# Substitutions in a nanobody against flagellar assembly factor FliW

Target, FliW from Bacillota: MLKIKTKYFGQIEIDENKIITFVSGIVGFESLKKFILIDHPGNEQIKWLQSVEEPNFALPLVDPLLFFPDYSPTVSKEYISPLKIQSLADAVVLCVLTVPQDLKVTVNLKAPIILNPIESLADQIIAENPEYKTKHPIKLLSDANEGR

Starting nanobody (VHH): EVQLVESGGGLVQPGGSLRLSCAASGFTIGSYGMSWVRQAPGKGLEWIGRITITGDTRYNPSLKSLVTISRDNSKNTLYLQMNSLRAEDTATYYCARQNSLDTPDVVSIRGRLDYWGQGTTVTVSS

Here is the predicted structure of the unmutated complex.
């Protein structure tokens, strides 16, 4: 077990075997290579991609299929091959959320994070689909659980 | 021709269970990813979950305690088991086939939902 400091979750213990290595890195933050996924308290749809190296850096992520059932990023084999994915069934696809003050939440469908959970390798890769943009509106479903 | 036909819908009381079926013809169901999607009256499409070619399943987290996806390749049929149904689960339920692009230069990570069934309606009401 490894202890790390985080801005939002304080000091936490993590399993070193669950550390995710980004091969090229996240756009604009390429020097940060080591991350862990943390579940968002109270909303199972959201995961935090927390840097192991920089306590202040974490990105909120969702599975885009929750909002876009037909989401199918087409990516260059040059950029995905370093992730060593043996089967697409093994790939995890997560997209970055933007949660502004006005709560008009958007998801970035243009630059998904692709994760090989077996090898613990990931990257943020630009999808070539022209319809996928960086700001697609969504509504998070935490309130739906309350409305049963 | 490719066809998907859902069945097993109907009226069920809250707390009840249903198993929906999706009979596929014109293709081998085990050769494609398959999804279940629903649409409540007056609402948008909601993804329930998917099963991959290898049989791995993934679910919408808000529904995963309620649903199980399976398939029977010998009957060319996809299933959705639903338990502990609630009024908000009233919807038309669709199955859909995923089809992927794989060329020398690019690959689709998932696939687009290229064929949809007509849907089967589930009504949860006392």
């Amino acid at each position: 077990m490894l202890k790390i400091k985080t801005k939002y979750f304080g000091q936490i213990e993590i399993d070193e075997n669950k550390i995710i290595t980004f091969v090229s890195g996240i756009v604009g933050f390429e020097s940060l290579k080591k991350f862990i996924l943390i579940d968002h308290p109270g909303n199972e749809q959201i995961k935090w991609l927390q840097s192991v190296e920089e306590p202040n850096f974490a990105l909120p992520l969702v599975d885009p299929l929750l909002f876009f059932p037909d989401y199918s990023p087409t990516v260059s084999k040059e950029y995905i091959s370093p992730l060593k994915i043996q089967s697409l069934a093994d790939a995890v696809v997560l997209c970055v959320l933007t949660v502004p003050q006005d709560l008009k939440v958007t998801v970035n469908l243009k630059a998904p994070i692709i994760l090989n959970p077996i090898e613990s390798l990931a990257d943020q890769i630009i999808a070539e689909n022209p319809e996928y943009k960086t700001k697609h509106p969504i509504k998070l479903l935490s309130d739906a659980n309350e409305g049963r | 021709e490719v066809q998907l036909v859902e069945s097993g819908g109907g009226l069920v009381q809250p707390g009840g269970s249903l198993r929906l079926s999706c009979a596929a013809s014109g293709f081998t169901i085990g050769s494609y990813g398959m999804s279940w999607v629903r649409q409540a009256p007056g609402k948008g499409l909601e993804w329930i979950g998917r099963i991959t070619i290898t049989g791995d399943t993934r679910y919408n987290p808000s529904l995963k305690s309620l649903v199980t996806i399976s398939r029977d390749n010998s009957k060319n049929t996809l299933y959705l088991q639903m338990n502990s149904l609630r009024a908000e689960d009233t919807a038309t339920y669709y199955c859909a086939r995923q089809n992927s692009l794989d060329t020398p230069d690019v690959v689709s990570i998932r696939g687009r939902l290229d064929y949809w069934g007509q849907g089967t309606t589930v009504t949860v009401s006392s």

The site centers on target residues P69 to K77, which run from a loop through a short strand into a helix. The binder's CDR3 lies along this stretch, pairing backbone to backbone with target P73, V75 and K77. Target L65, L66, I80, L88 and V93 provide hydrophobic surface, while E44, D63, D70, D90 and E131 add negative charge. The binder's CDR2 sits by target A89 and D90, and its framework rests around target L66.

Residues are numbered sequentially along each chain, without an antibody numbering scheme. All structures and effects on binding described here are computed, and none has been checked by experiment.

## D to T at position 56

Changing D to T at position 56, in CDR2, gives a better predicted binder than the start. Binder D56 sits close to target D90, placing like charges together. Threonine is neutral, and its hydroxyl hydrogen bonds to D90. Binder T52 also gains a hydrogen bond to D90, and binder I109 now meets target L88. The benefit probably comes from exchanging repulsion for polar contact. This variant becomes the best design so far, and T56 is carried forward.

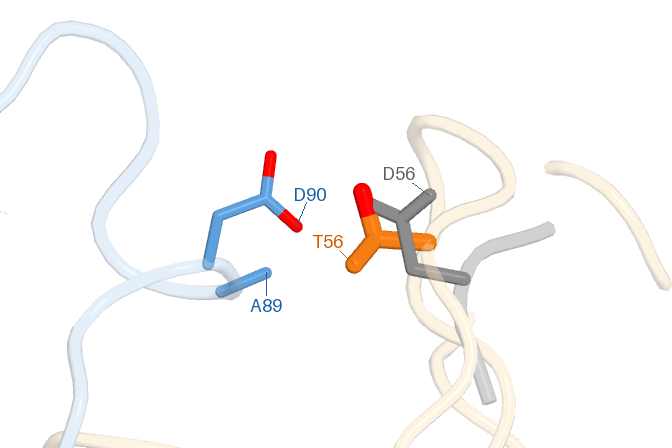
D to T at position 56 beside target A89 and D90, with the old side chain gray, the new one orange and target residues blue. In every panel, a dashed line is a polar contact in that particular model; a bond that most other predictions lack is treated as absent in the text.

## L to P at position 113

With L to P at position 113, in CDR3, the nanobody is a far poorer predicted binder than the best design so far. Binder L113 rests against target P69, and its backbone hydrogen bonds to target D70. The variant cannot be placed reliably on FliW. Proline lacks an amide hydrogen and restricts the backbone, so it may disrupt that bond as well as the packing. L113 stays.

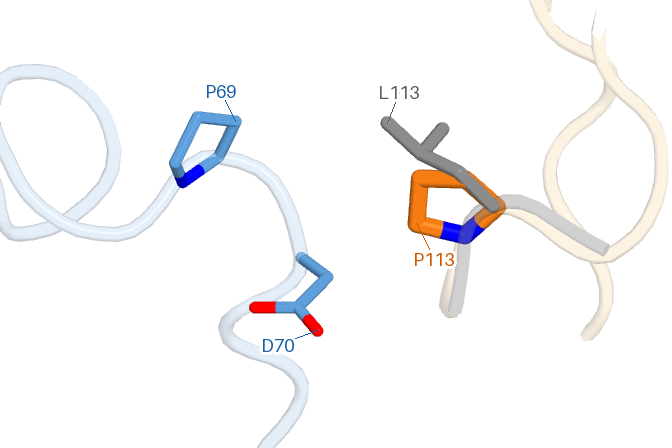
L to P at position 113, with target P69 and D70.

## V to M at position 107

A much poorer predicted binder results from V to M at position 107. This CDR3 valine pairs its backbone with target V75 and sets its side chain against target K77 and L88. No dependable complex emerges with methionine. Valine is compact and branched near the backbone, which suits an extended chain, and a longer, flexible residue may fit less well. V107 is kept.

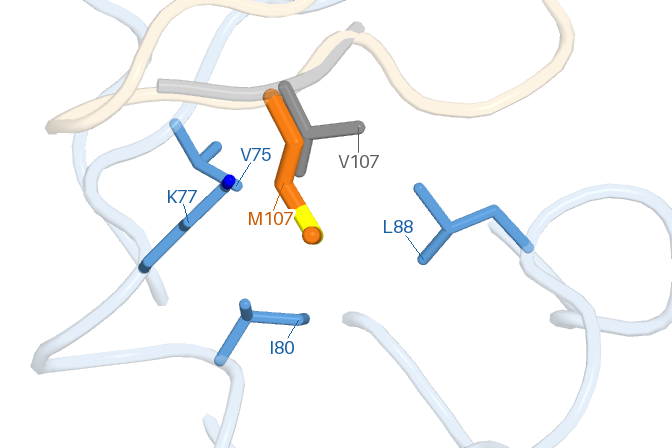
V to M at position 107, among target V75, K77, I80 and L88.

## G to H at position 111

Substituting G to H at position 111, in CDR3, makes a far poorer predicted binder. The glycine backbone hydrogen bonds to target S72, whereas the histidine variant has no clear binding orientation. The loop may need glycine's small size here, or backbone angles that other residues adopt less easily. The substitution is dropped.

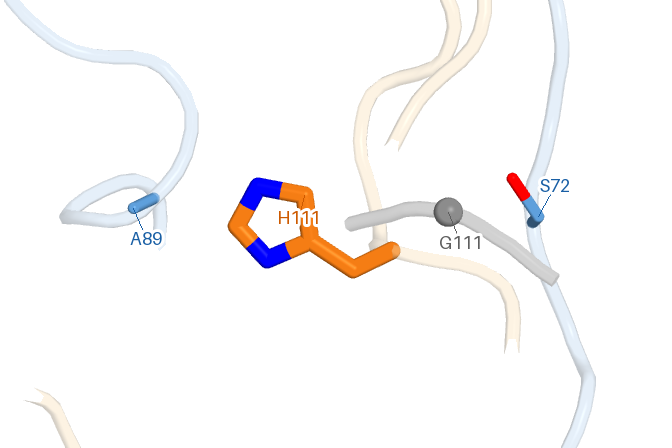
G to H at position 111, with target S72 and A89.

## I to P at position 109

The variant with I to P at position 109 is a much poorer predicted binder. In CDR3, I109 makes backbone hydrogen bonds to target S72 and P73 while its side chain nestles among target P73, V75, L88 and V93. With proline, the modeled placement is uncertain. Its ring probably compromises both roles, since it cannot donate a backbone hydrogen bond or reach as far into the hydrophobic patch. I109 remains.

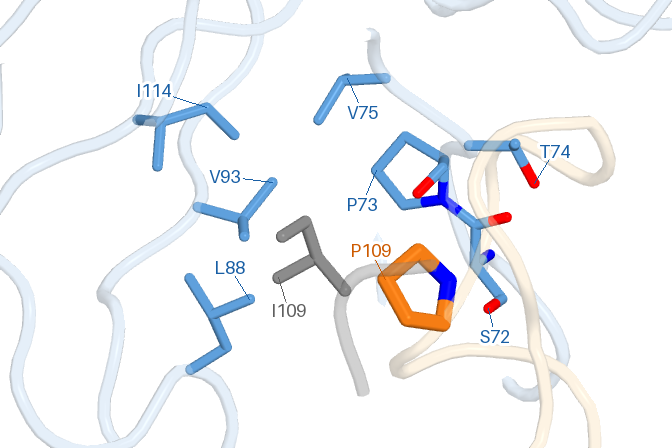
I to P at position 109, overlaid on the earlier design's pose, with target residues including P73, V75, L88 and V93.

## R to W at position 50 and G to S at position 111

Together, R to W at position 50 and G to S at position 111 yield a far poorer predicted binder. Binder R50, in CDR2, hydrogen bonds to the backbone of target A89, and binder G111 bonds to target S72. The variant has no trustworthy pose. A bulky indole may fail to replace arginine's polar contact, or serine may disturb CDR3, but the effects cannot be separated. Neither is retained.

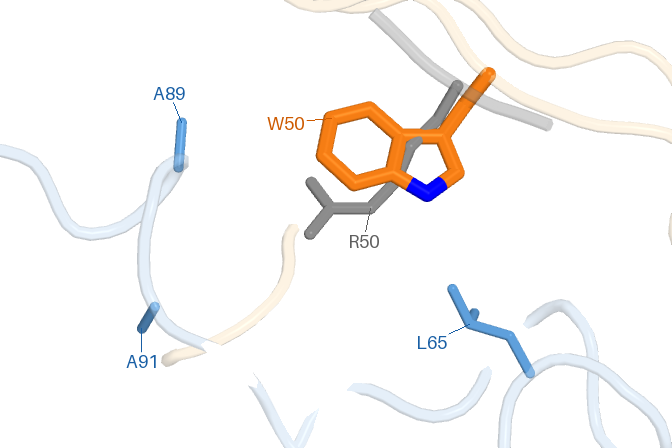
R to W at position 50, with target L65, A89 and A91.

## T to P at position 56 and R to L at position 58

Combining T to P at position 56 with R to L at position 58, both in CDR2, produces a much poorer predicted binder. P56 loses the hydrogen bond to target D90 and finds no lasting contact. Binder R58 only grazes target D90 and V92, while L58 leans on target A89.

Elsewhere, binder L45 gains contact with target P69, but binder T52 and T54 lose their hydrogen bonds to D90, and binder P61 no longer packs against target E44. The new hydrophobic contacts apparently cannot make up for the lost polar network, though neither substitution can be blamed alone. T56 and R58 stay.

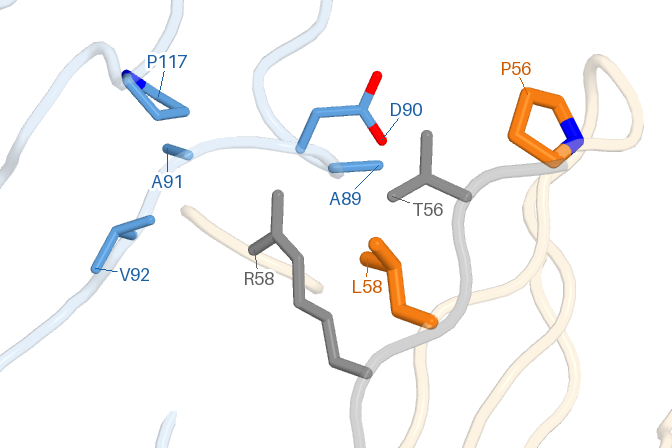
T to P at position 56 and R to L at position 58, with target A89, D90, A91, V92 and P117.

## V to T at position 107 and S to D at position 108

The nanobody becomes a far poorer predicted binder with V to T at position 107 and S to D at position 108. Binder V107 lies against target K77 and L88, and its CDR3 neighbor S108 lightly brushes target S72, P73 and T74. The new contacts are too uncertain to read. Threonine keeps valine's shape but makes a hydrophobic contact more polar, and aspartate adds charge. Either could matter, and both are set aside.

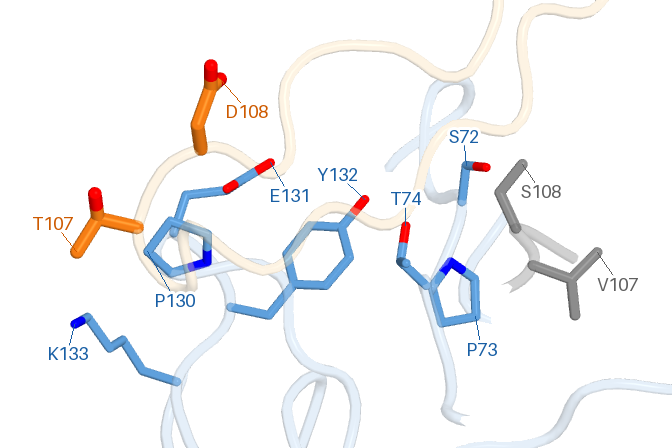
V to T at position 107 and S to D at position 108, overlaid on the earlier design's pose, with target residues including S72, P73, T74 and E131.

## I to R at position 53 and S to G at position 108

Pairing I to R at position 53 with S to G at position 108 gives a much poorer predicted binder. Binder I53, in CDR2, has only marginal contact with target A89, as binder S108 does with target S72 to T74. These contacts do not explain why the variant lacks a reliable pose. Altered loop conformation is one possibility. The best design so far is unchanged.

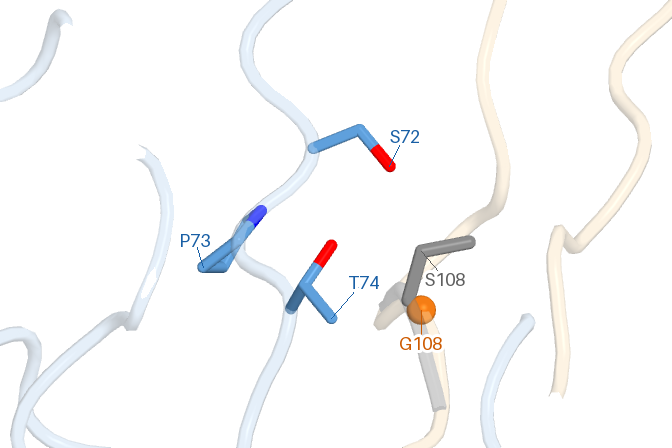
S to G at position 108, with target S72, P73 and T74.

## T to L at position 52 and V to L at position 107

A far poorer predicted binder comes from T to L at position 52 with V to L at position 107. Binder T52 touches target A89 and hydrogen bonds to target D90, a bond that leucine's side chain cannot make. At binder position 107, leucine remains hydrophobic but is larger and branches farther out than valine. No convincing complex is modeled, and either change could be responsible. Neither is carried forward.

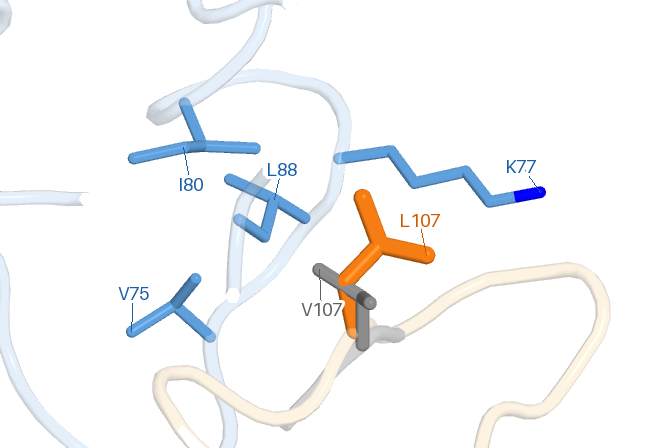
V to L at position 107, among target V75, K77, I80 and L88.

## I to M at position 109 and G to D at position 111

With I to M at position 109 and G to D at position 111, the design is a much poorer predicted binder. The original residues hold CDR3 against target S72 and the hydrophobic patch around V75, while the variant's placement is unresolved. Methionine may match that patch less closely, and aspartate brings bulk and negative charge to an acidic site. Their separate effects are unknown, and both are discarded.

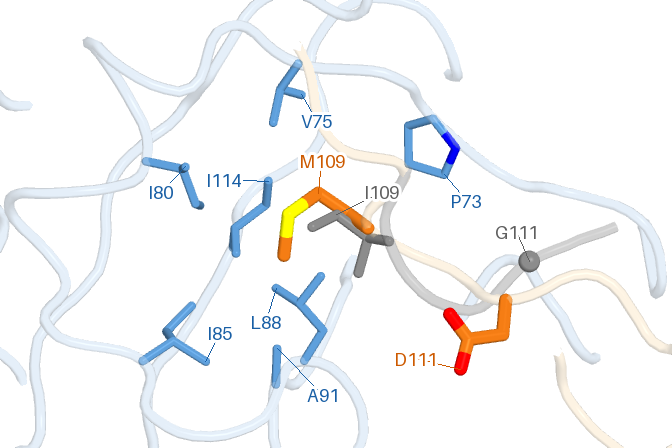
I to M at position 109 and G to D at position 111, with target residues including P73, V75, I80 and L88.

## I to W at position 109 and G to S at position 111

Introducing I to W at position 109 and G to S at position 111 leaves a far poorer predicted binder. The model offers no firm replacement for the contacts of binder I109 and G111. Tryptophan may be too large for the space by target V75 and L88, and even serine may hinder a loop shaped around glycine. The pair isolates neither cause and is not kept.

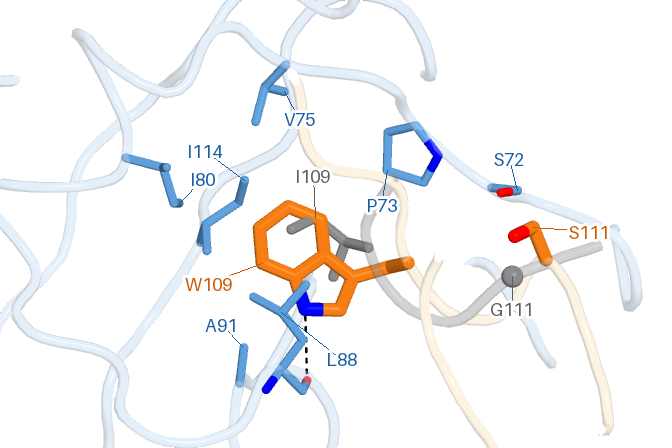
I to W at position 109 and G to S at position 111, with target residues including S72, V75, I80 and L88.

## S to D at position 108

On its own, S to D at position 108 makes a much poorer predicted binder. Serine's faint contacts with target S72, P73 and T74 do not account for the loss of a well-defined pose. A small, neutral polar residue may support the loop in a way that neither aspartate nor glycine does. Because D108 is enough to cause a large drop, the earlier pair says little about threonine at binder position 107. S108 stays.

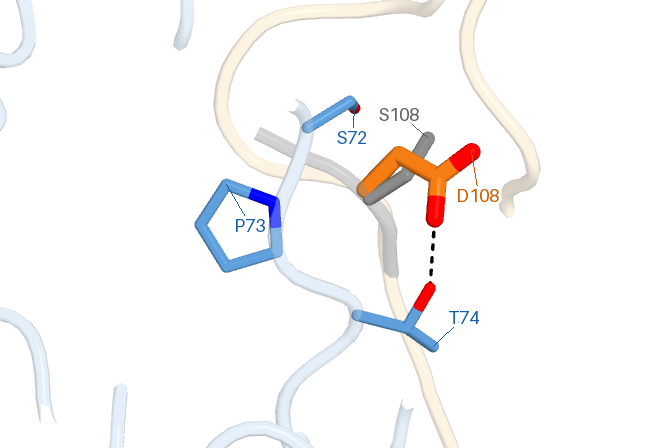
S to D at position 108, with target S72, P73 and T74.

## T to V at position 54

The variant carrying T to V at position 54, in CDR2, is a poorer predicted binder. Binder T54 lies against target D90 and hydrogen bonds to it, whereas valine scarcely reaches it. Binder R112 also loses packing against target D70, and binder L66 gains contact with target R148. Since valine has nearly the same shape as threonine, the missing hydroxyl is the likeliest cause. T54 is retained.

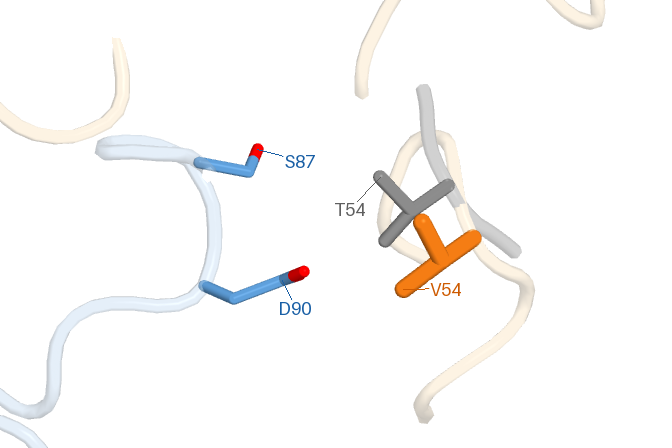
T to V at position 54, with target S87 and D90.

## T to Y at position 52 and R to Y at position 112

Changing T to Y at position 52 and R to Y at position 112 gives a far poorer predicted binder. Binder T52 contacts target A89 and D90, and R112, in CDR3, forms salt bridges with target D70 and E131. The variant cannot be positioned with confidence. Tyrosine may crowd CDR2, and it lacks arginine's positive charge, but the share of each is unclear. Both original residues remain.

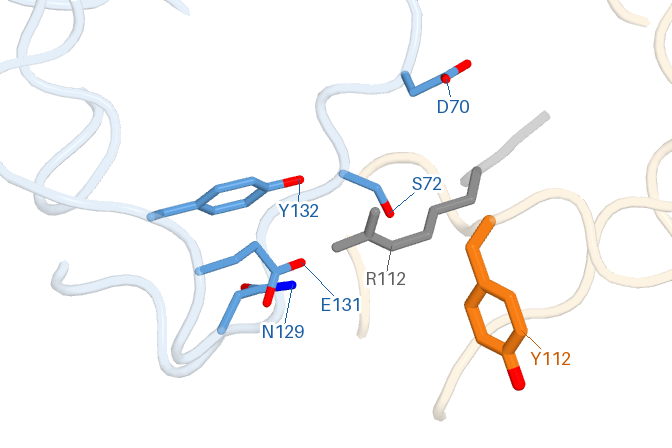
R to Y at position 112, with target D70, S72, N129, E131 and Y132.

## P to R at position 104 and R to N at position 110

Together, P to R at position 104 and R to N at position 110, both in CDR3, make a far better predicted binder than the best design so far. Binder residue 104 only skims target K77, before and after. Binder R110 forms a salt bridge with target D63 and lies against target L65 and V93. N110 keeps the L65 contact, gives up the others and hydrogen bonds to the backbone of target Y71.

A short, neutral amide may fit this partly hydrophobic spot better than a long, charged side chain. Removing proline could also relax the loop, so the gain belongs to the pair. Both substitutions are kept.

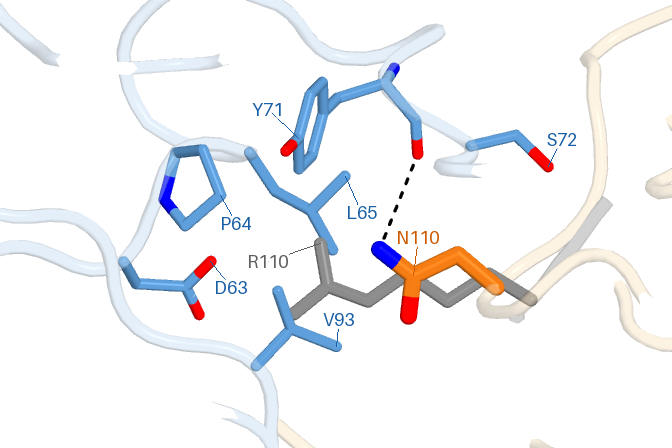
R to N at position 110, with target residues including D63, L65, Y71 and V93.

## The design with T56, R104 and N110

Best design overall: EVQLVESGGGLVQPGGSLRLSCAASGFTIGSYGMSWVRQAPGKGLEWIGRITITGTTRYNPSLKSLVTISRDNSKNTLYLQMNSLRAEDTATYYCARQNSLDTRDVVSINGRLDYWGQGTTVTVSS

This nanobody carries D to T at position 56, P to R at position 104 and R to N at position 110. It is a far better predicted binder than the start, and its interface is modeled with confidence.

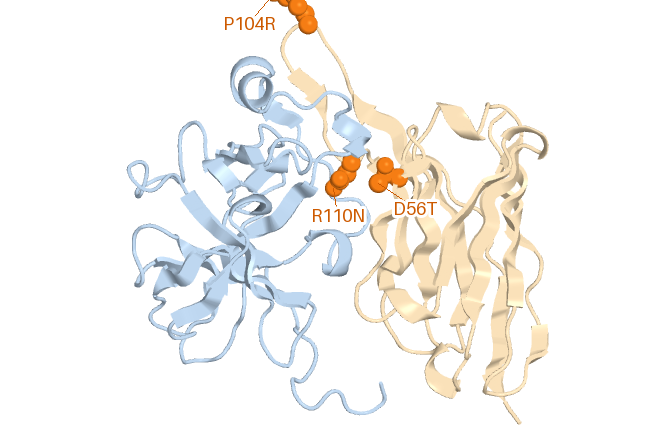
The final complex, with the target pale blue, the binder pale orange and side chains that differ from the start as orange spheres.

## What the predictions favor against FliW

The predictions favor a CDR3 that follows the target backbone from D70 to K77. Binder V107 and I109 supply branched hydrophobic side chains near target L88, S108 and G111 stay small and neutral, and L113 covers target P69. N110 is favored in combination with R104. Binder D102 pairs with target K77, binder R112 with target D70 and E131, and framework W47, N60 and P61 gather around target L66, although no variant isolates their contributions.

In CDR2, the models favor small hydroxyl-bearing residues at positions 52, 54 and 56 near target D90. T52 and T54 bond to it in the final complex, while binder R50 and R58 reach the nearby target backbone. T56 shows no steady contact there, so its value may lie mainly in removing a negative charge.

The changes to avoid, by these predictions, are aspartate at binder position 56 or 108, proline at 109 or 113, a longer side chain at 107, bulk at 111, and loss of the hydroxyls that meet target D90.